# Reading a Binder Interface on a Pentapeptide Repeat Protein, Edit by Edit

The target is a pentapeptide repeat-containing protein from Crocosphaera, possibly one domain of it. The binder is a small designed protein of 68 residues.

Target sequence: MLKLRLRELKQRYALGARNFTYADLSDLDLSGLNLENVNFEGTNLQNSNLQGTNLEKANLKGANLTNCNLYRANFYQADLSYGNLIYSNLKEANFHCTLIKNACLDYGCLERTDFSEAYLRNVSVEGTHFIRTDLTDSTLIDVNLSRAYLSSIYYTKLTKLYNCFQPEIISDDFFDNMSKHIKSGL

Starting binder sequence: GLRYRIEVKKLPDDDDDDPDTVKFLVTITVEDDDGNEEEIEYILELPAPQKSEQTANIIAFIVAVKNN

Modelled complex:
């Protein structure tokens, strides 16, 4: 896997190249670039600055995005399945309509991150901070939220959660008997 | 349609409270298509030695989505 220089990436993309699979793009400042429709499958982006980068419809399957600055990055309709985003700053990032399967978001910051209409399955979120995170119309399957920090989550009646809580001390019938634990202040 | 935001806050202990539980205020803000907001509040009680505000946030969110 050869280290790709920023200037070479920009020149090739401007000439219409889109295939950068398995490239080494680590430790680069890619901030603000337009990289829509890029194929970054298996790409090493570790420690890179992707602030405000446009990755709309990008193929990021198996990409290494550990310790990235993804503040306000645009992943609209991207595929991050098998991605590694451990320690990444995703504050205000756009994951609208994103596909994320078998990925790791551990120790990430999702403050004001837009996951509306996203599909998340088997995604690790240990130590991940969901603060004012938008889960409008999203589907989360096998995302163990009990290992994350949640505050001020947005959702709708179309938001779906399947197998997203595994309490060690709360019985299996807890959710069926919630009236014992809820006192309305209406 | 309607969009919801859920918030949870731990309440202080009360001398009359069951010492085996901790109380949380759950606030659900309901926003309509015009941006008008209303709040619904209720008390969530969880078993001690429980549960951080973190756990209460998760439980309240899952319950709110399931009851939607």
């Amino acid at each position: 896997m050869l280290k790709l220089r920023l200037r070479e990436l920009k020149q090739r993309y401007a000439l219409g190249a889109r295939n950068f699979t398995y490239a080494d793009l680590s430790d680069l400042d890619l901030s603000g670039l337009n990289l829509e429709n890029v194929n970054f499958e298996g790409t090493n982006l570790q420690n890179s600055n992707l602030q405000g980068t446009n990755l709309e419809k990008a193929n990021l399957k198996g990409a290494n995005l550990t310790n990235c600055n993804l503040y306000r990055a645009n992943f609209y309709q991207a595929d991050l399945s098998y991605g590694n985003l451990i320690y990444s700053n995703l504050k205000e990032a756009n994951f609208h309509c994103t596909l994320i399967k078998n990925a790791c978001l551990d120790y990430g910051c999702l403050e004001r991150t837009d996951f509306s209409e996203a599909y998340l399955r088997n995604v690790s979120v240990e130590g991940t901070h969901f603060i004012r995170t938008d889960l409008t119309d999203s589907t989360l399957i096998d995302v163990n939220l009990s290992r994350a920090y949640l505050s001020s989550i947005y959702y709708t009646k179309l938001t779906k959660l399947y197998n997203c809580f595994q309490p060690e001390i709360i019985s299996d019938d807890f959710f069926d008997n919630m009236s014992k634990h809820i006192k309305s202040g209406l | 349609g309607l969009r919801y935001r859920i918030e949870v806050k731990k309440l202080p202990d009360d001398d009359d409270d069951d010492p085996d539980t901790v109380k949380f205020l759950v606030t659900i803000t309901v926003e309509d298509d015009d941006g008008n907001e209303e709040e619904i509040e209720y008390i969530l009680e969880l078993p001690a030695p429980q549960k951080s505000e973190q756990t209460a946030n998760i439980i309240a969110f899952i319950v709110a989505v399931k009851n939607n």

## The site

Three parts of the binder meet the target. Its first strand, Arg3 to Glu7, pairs with the target strand that includes Ser152 to Tyr155. Its third strand, around Tyr42 to Leu44, lies near the target's Met178, His181 and Ile182. Its helix, from Gln54 onward, covers a greasy surface that includes the target's Leu145, Leu150, Leu161, Phe165, Phe174 and Phe175.

Everything here is computed, not measured: the structures are modelled, and each effect comes from comparing a structure prediction model's interface scores. Each mutant is compared with the reference, the best design so far, which at first is the starting binder.

## Isoleucine 43 to leucine

Ile43, on the third strand, has no steady contact with the target. In which direction does isoleucine 43 to leucine push predicted binding?

Result: Nowhere; it stays put. Leu43 shows a backbone hydrogen bond with the target's Lys183. The two side chains are alike in size and greasiness, which probably explains the small effect. The reference is unchanged.

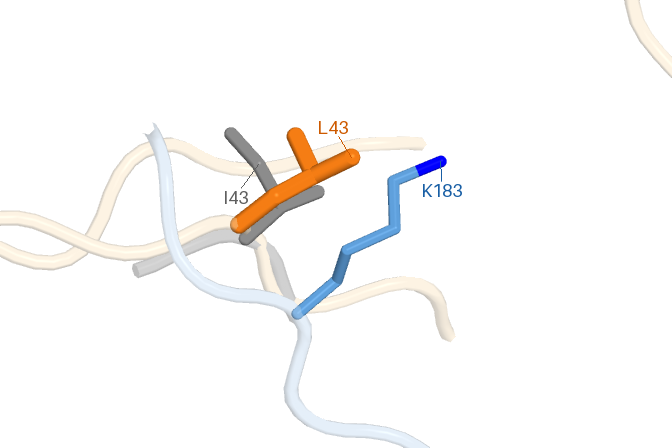
Isoleucine 43 to leucine beside the target's Lys183, with the old side chain gray, the new one orange and the target blue. These views use one predicted model apiece and draw its polar contacts as dashes; some don't hold up in repeat predictions, and the text doesn't count them.

## Isoleucine 6 to asparagine, lysine 51 to arginine, glutamine 54 to tyrosine

Ile6 packs on the target's Tyr155, and its backbone bonds with Ser152 and Ile153. Lys51, in a loop, only grazes Ile169. Gln54 packs on Tyr149 and hydrogen-bonds to the backbone of Ala148. I'd be very thankful if you could tell me whether this triple mutant is predicted to lose or gain affinity relative to the reference.

Result: It is predicted to lose affinity. Asn6 gains a hydrogen bond to Tyr155, but the backbone bond with Ile153 goes. Arg51 packs on Ile169 and Ile170, while Tyr54 keeps Tyr149 without the bond to Ala148. Elsewhere, Glu7 loses Ser152 and Val63 loses Phe175. A polar side chain replacing a greasy one at 6 may contribute, but the three replacements cannot be separated. The reference stands.

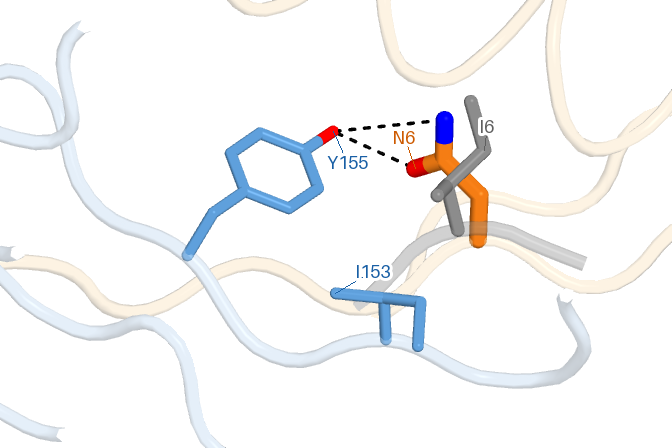
Isoleucine 6 to asparagine, near the target's Ile153 and Tyr155.

## Arginine 3 to methionine

Arg3 forms a salt bridge with the target's Asp134 and packs on Tyr154 and Thr156. Does arginine 3 to methionine strengthen the predicted binding of the binder to the target?

Result: No, predicted binding stays about the same. Met3 gives up the salt bridge and packs on Thr136 and Tyr154. Greasy contact may make up for the lost charge pair. Arg3 remains in the reference.

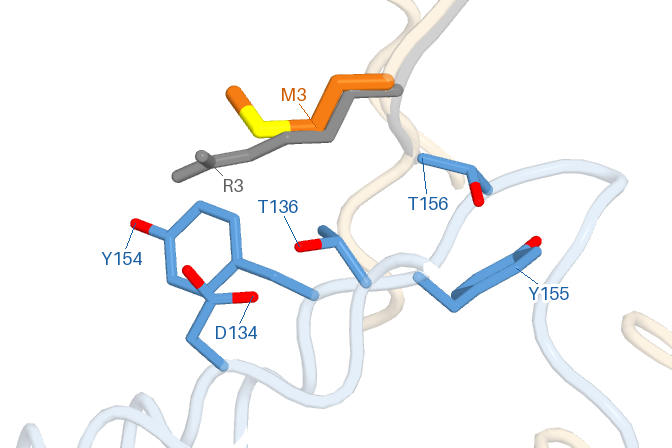
Arginine 3 to methionine, with the target's Asp134, Thr136, Tyr154, Tyr155 and Thr156.

## Asparagine 68 to aspartate

Asn68, at the binder's end, hydrogen-bonds to the backbone of the target's Thr156 and packs on Lys157. Is predicted binding to the target diminished in this mutant?

Result: No, it is undiminished, at least in the prediction. Asp68 still packs on Lys157, but the bond to Thr156 is gone, and Ile59 loses Phe165. That hydrogen bond seems to carry little weight. The reference keeps Asn68.

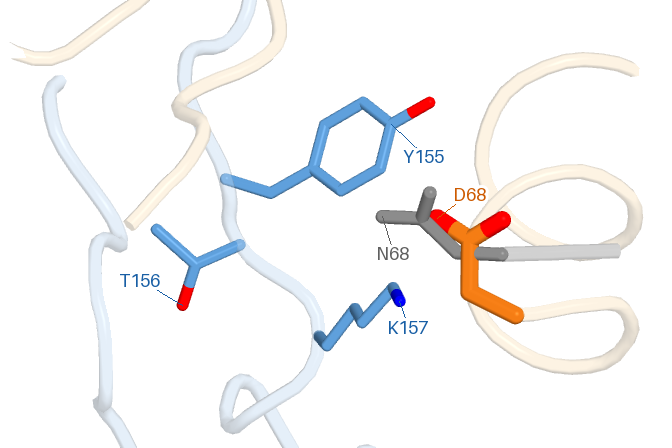
Asparagine 68 to aspartate, near the target's Tyr155, Thr156 and Lys157.

## Valine 63 to tyrosine

Val63, on the helix, packs on the target's Phe175 and Met178. In which direction does valine 63 to tyrosine push predicted binding?

Result: Upward. Tyr63 packs on Met178 and Ile182. Nearby, Glu45 now packs on Lys183, Ile59 on Met178 and Lys66 on Phe175. A larger, aromatic side chain offers more surface to this greasy region, which likely helps. This mutant becomes the reference.

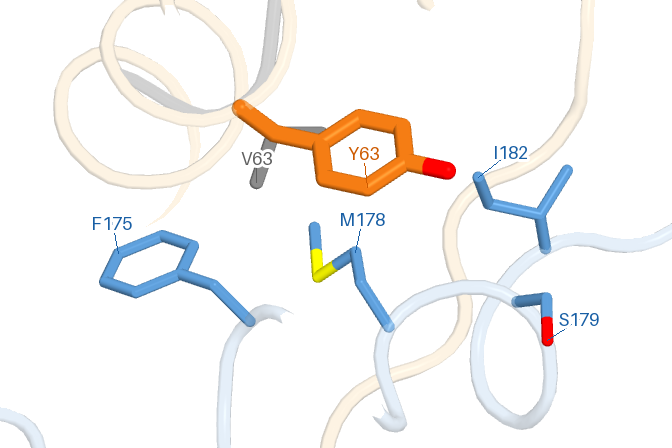
Valine 63 to tyrosine, with the target's Phe175, Met178, Ser179 and Ile182.

## Glutamine 54 to isoleucine, tyrosine 63 to lysine

Gln54 packs on the target's Tyr149 and hydrogen-bonds to the backbone of Ala148. Tyr63 packs on Met178 and Ile182. I'd be very thankful if you could tell me whether this double mutant is predicted to lose or gain affinity relative to the reference.

Result: It loses affinity, and by a large margin in the prediction. Ile54 keeps Tyr149 but not the hydrogen bond, and Lys63 packs on Phe175. The whole binder shifts in the model: Tyr42 loses Ile182, and Ile43 loses both its backbone bond and its packing with Lys183. A charged side chain probably suits the greasy surface near 63 poorly, though Ile54 may share the blame. The reference holds.

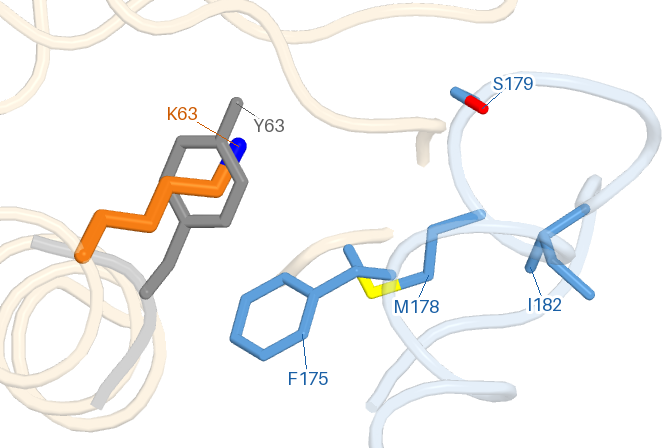
Tyrosine 63 to lysine, with the target's Phe175, Met178, Ser179 and Ile182.

## Tyrosine 42 to alanine, isoleucine 43 to tyrosine, tyrosine 63 to valine

Tyr42 packs on the target's Ile182. Ile43 packs on Lys183 and shares a backbone hydrogen bond with it. Tyr63 packs on Met178 and Ile182. Does this triple replacement strengthen the predicted binding of the binder to the target?

Result: No, predicted binding gets weaker. Ala42 and Tyr43 merely brush His181, while Val63 packs on Phe175, Ser179 and Ile182. Ile40 gains Leu186, but Leu44 loses His181, and Glu45 loses its backbone bond with His181 and its packing on Lys183. Less side chain at 42 and 63 may mean less cover, but the shares are unknown. The reference is kept.

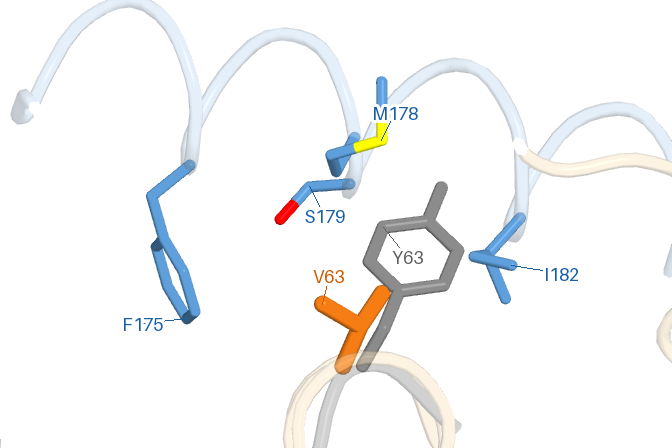
Tyrosine 63 to valine, with the target's Phe175, Met178, Ser179 and Ile182.

## Arginine 3 to tyrosine, arginine 5 to serine

Arg3 pairs with the target's Asp134 and packs on Tyr154 and Thr156. Arg5 packs on Ser152 and Tyr154 and hydrogen-bonds to Tyr154, though it sits close to the like-charged Arg132. Is predicted binding to the target diminished in this mutant?

Result: Yes, greatly diminished, according to the prediction. Tyr3 keeps only Thr156, and Ser5 only Tyr154. Glu7 gains a hydrogen bond to Ser152, while Val65 loses Thr159. Serine is probably too short to replace Arg5's cover, but Tyr3 is not cleared. The reference stays.

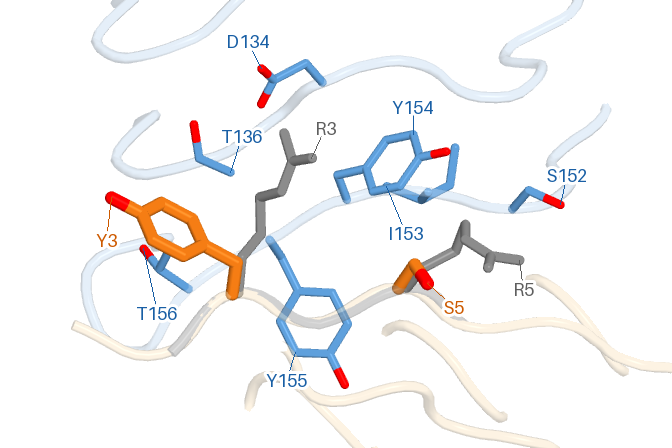
Arginine 3 to tyrosine and arginine 5 to serine, along the target's Asp134, Thr136 and Ser152 to Thr156.

## Tyrosine 4 to phenylalanine, arginine 5 to methionine

Tyr4 packs on the target's Tyr155 and Thr156 and bonds with Tyr155 through its backbone. Arg5 packs on Ser152 and Tyr154, hydrogen-bonds to Tyr154 and lies near Arg132. In which direction does this double replacement push predicted binding?

Result: Nowhere; it stays put. Phe4 keeps all of Tyr4's contacts. Met5 keeps the packing but not the hydrogen bond, and Val65 loses Thr159. A long, greasy side chain at 5 seems able to cover the same ground. The reference does not change.

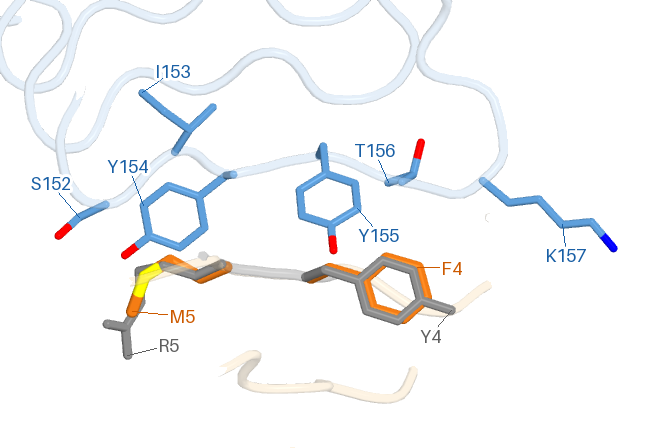
Tyrosine 4 to phenylalanine and arginine 5 to methionine, along the target's Ser152 to Lys157.

## Lysine 51 to tyrosine, lysine 66 to arginine

Lys51 has no steady contact with the target. Lys66, late in the helix, packs on Phe175. I'd be very thankful if you could tell me whether this double mutant is predicted to lose or gain affinity relative to the reference.

Result: It is predicted to gain affinity. Tyr51 packs on Ile169 and Ile170, and Arg66 stays on Phe175. Gln54 gains a hydrogen bond to the backbone of Leu150; Val65 loses Thr159. An aromatic ring meeting greasy isoleucines may help, but the pair is not separated. Both replacements enter the reference.

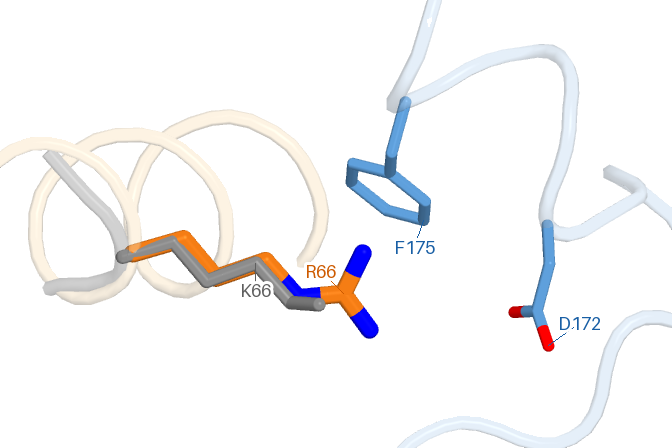
Lysine 66 to arginine, near the target's Asp172 and Phe175.

## Serine 52 to aspartate, asparagine 68 to serine

Ser52 touches nothing steadily. Asn68 hydrogen-bonds to the backbone of the target's Thr156 and packs on Lys157. Does this double replacement strengthen the predicted binding of the binder to the target?

Result: No, predicted binding stays about the same. Asp52 also lacks a steady contact. Ser68 keeps Lys157 and loses the bond to Thr156, which again appears to matter little. The reference remains.

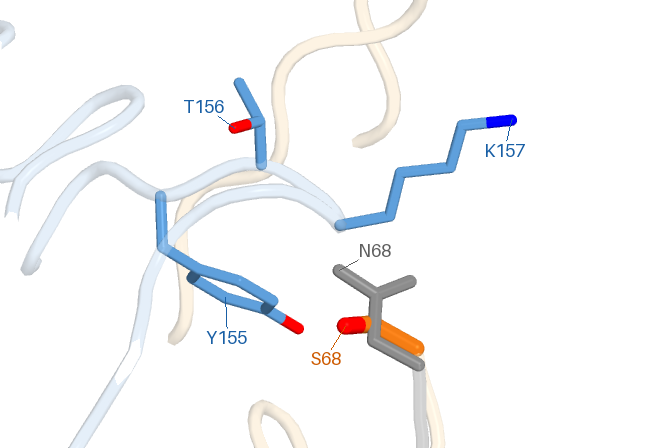
Asparagine 68 to serine, made together with serine 52 to aspartate, near the target's Tyr155, Thr156 and Lys157.

## Asparagine 68 to serine, alone

Here Asn68, with the same contacts to Thr156 and Lys157, is replaced without any partner. Is predicted binding to the target diminished in this mutant?

Result: No, the prediction shows it undiminished. Ser68 packs on Lys157 without the bond to Thr156, and Gln54 loses its bond to Leu150. The end of the binder seems tolerant of small polar side chains. Asn68 stays in the reference.

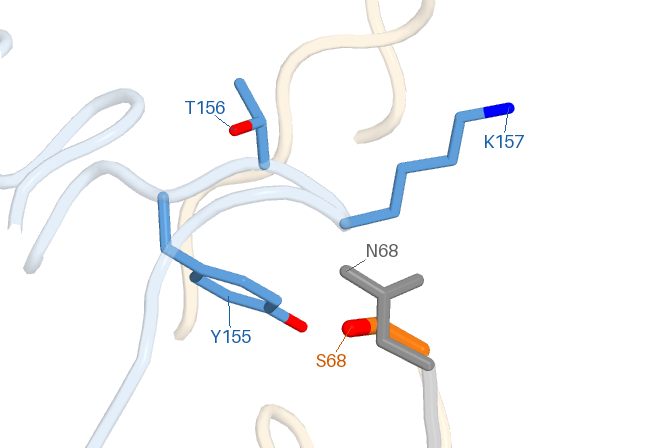
Asparagine 68 to serine as a single replacement, near the target's Tyr155, Thr156 and Lys157.

## Glutamine 54 to lysine, threonine 55 to aspartate, isoleucine 58 to leucine

Gln54 packs on the target's Tyr149 and hydrogen-bonds to the backbone of Ala148 and Leu150. Thr55 grazes Ile170. Ile58 packs on Leu145, Ser146, Leu150 and Phe165. In which direction does this triple replacement push predicted binding?

Result: Upward. Lys54 keeps Tyr149 but neither hydrogen bond. Asp55 grazes Ile169. Leu58 keeps Leu145 and Ser146, and trades Leu150 and Phe165 for Ile170. Asn68 gains Tyr155. These contacts do not explain the gain, and no single replacement can claim it. All three join the reference.

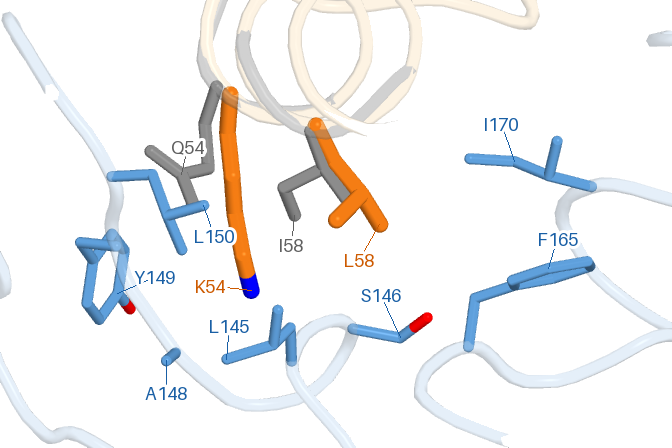
Glutamine 54 to lysine and isoleucine 58 to leucine, with the target's Leu145, Ser146, Ala148, Tyr149, Leu150, Phe165 and Ile170.

## Glutamate 45 to lysine, lysine 54 to arginine, phenylalanine 61 to histidine

Glu45 packs on the target's Lys183, and its backbone hydrogen-bonds with His181. Lys54 packs on Tyr149. Phe61 is surrounded by Leu135, Leu145, Leu150, Ile153, Tyr155 and Leu161. I'd be very thankful if you could tell me whether this triple mutant is predicted to lose or gain affinity relative to the reference.

Result: It loses affinity, with a large predicted drop. Lys45 has no steady contact, and His61 keeps only Leu150 and Ile153. Arg54 gains hydrogen bonds to the backbone of Ser146, Arg147 and Ala148. On the first strand, Glu7 gains a salt bridge with Arg132, but Ile6 loses its backbone bond with Ser152. Histidine, smaller and more polar, probably fills the greasy pocket less well, though the other replacements may add to the loss. The reference stands.

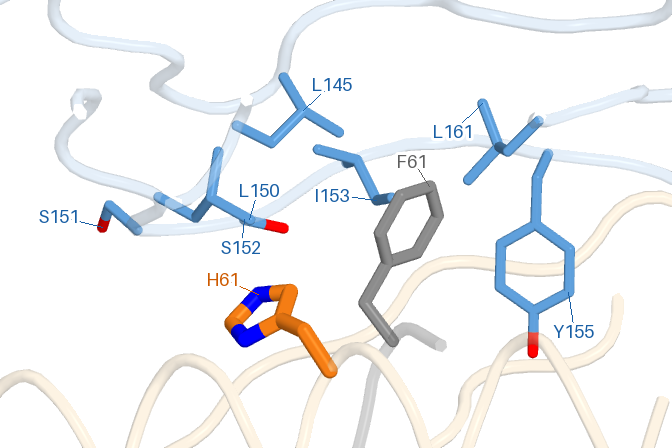
Phenylalanine 61 to histidine, among the target's Leu145, Leu150 to Ile153, Tyr155 and Leu161.

## Tyrosine 51 to aspartate, arginine 66 to glutamine

Tyr51 now only grazes the target's Ile169 and Phe174. Arg66 packs on Phe165 and Phe175 and forms a salt bridge with Asp172. Does this double replacement strengthen the predicted binding of the binder to the target?

Result: No, predicted binding gets weaker. Neither new residue keeps a steady contact. Lys54 gains a hydrogen bond to the backbone of Ser146 and Val65 gains Thr159, while Asn68 loses Tyr155. Uncharged glutamine cannot form Arg66's salt bridge, a likely part of the loss, but Asp51 came with it. The reference is retained.

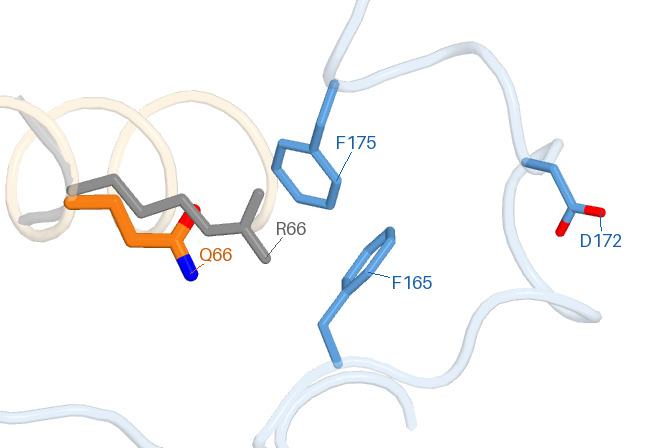
Arginine 66 to glutamine, with the target's Phe165, Asp172 and Phe175.

## Aspartate 16 to glycine

Asp16 sits in a loop without a steady contact to the target. Is predicted binding to the target diminished in this mutant?

Result: No, it is predicted to be undiminished. Gly16 touches nothing either, though Lys54 gains a hydrogen bond to the backbone of Ser146. A residue away from the interface probably has little to offer or lose. The reference keeps Asp16.

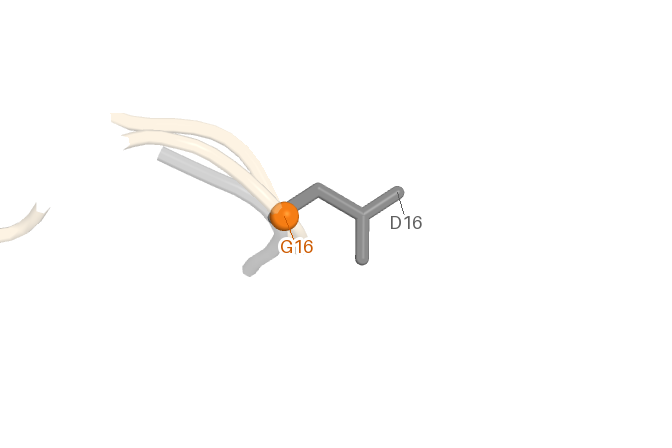
Aspartate 16 to glycine, with no target residue close enough to be drawn.

## The best design

The best design is the mutant that brought in Lys54, Asp55 and Leu58, on top of Tyr63, Tyr51 and Arg66. It is predicted to bind far better than the starting binder.

Final binder sequence: GLRYRIEVKKLPDDDDDDPDTVKFLVTITVEDDDGNEEEIEYILELPAPQYSEKDANLIAFIYAVRNN

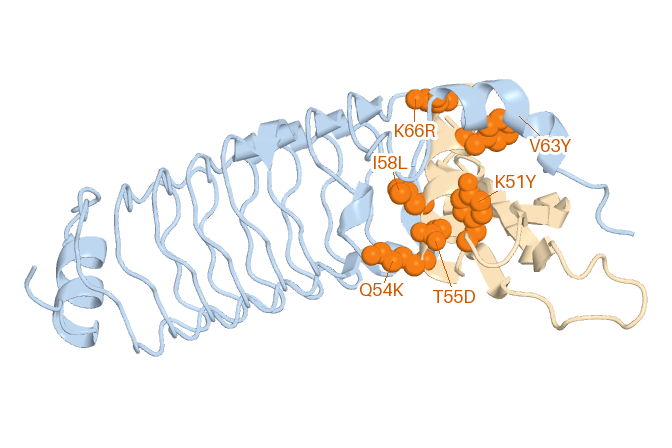
The whole final complex, target pale blue and binder pale orange, with the side chains that differ from the start as orange spheres.

## What this target wants from a binder

The predictions favor a greasy, well-filled helix face. Position 61 holds a large aromatic side chain among the target's leucines, and histidine there came with a large loss. Position 63 favors tyrosine over valine, the clearest single lesson; lysine there came with a large loss, though not alone. At 58, leucine belongs to a winning trio whose gain stays unexplained.

At 66, arginine can both pack on the target's phenylalanines and pair with Asp172. Tyrosine at 51 arrived with it, and both were replaced together in a weaker mutant, so their shares remain open.

On the first strand, backbone pairing recurs throughout. Position 5 seems to need length, as arginine or methionine, and serine is best avoided. Position 3 accepts arginine or methionine; tyrosine was tried only beside Ser5. Keeping isoleucine at 6 is the cautious choice.

Position 68 tolerates asparagine, aspartate or serine, and position 16 accepts glycine, so neither looks like a place to seek large gains.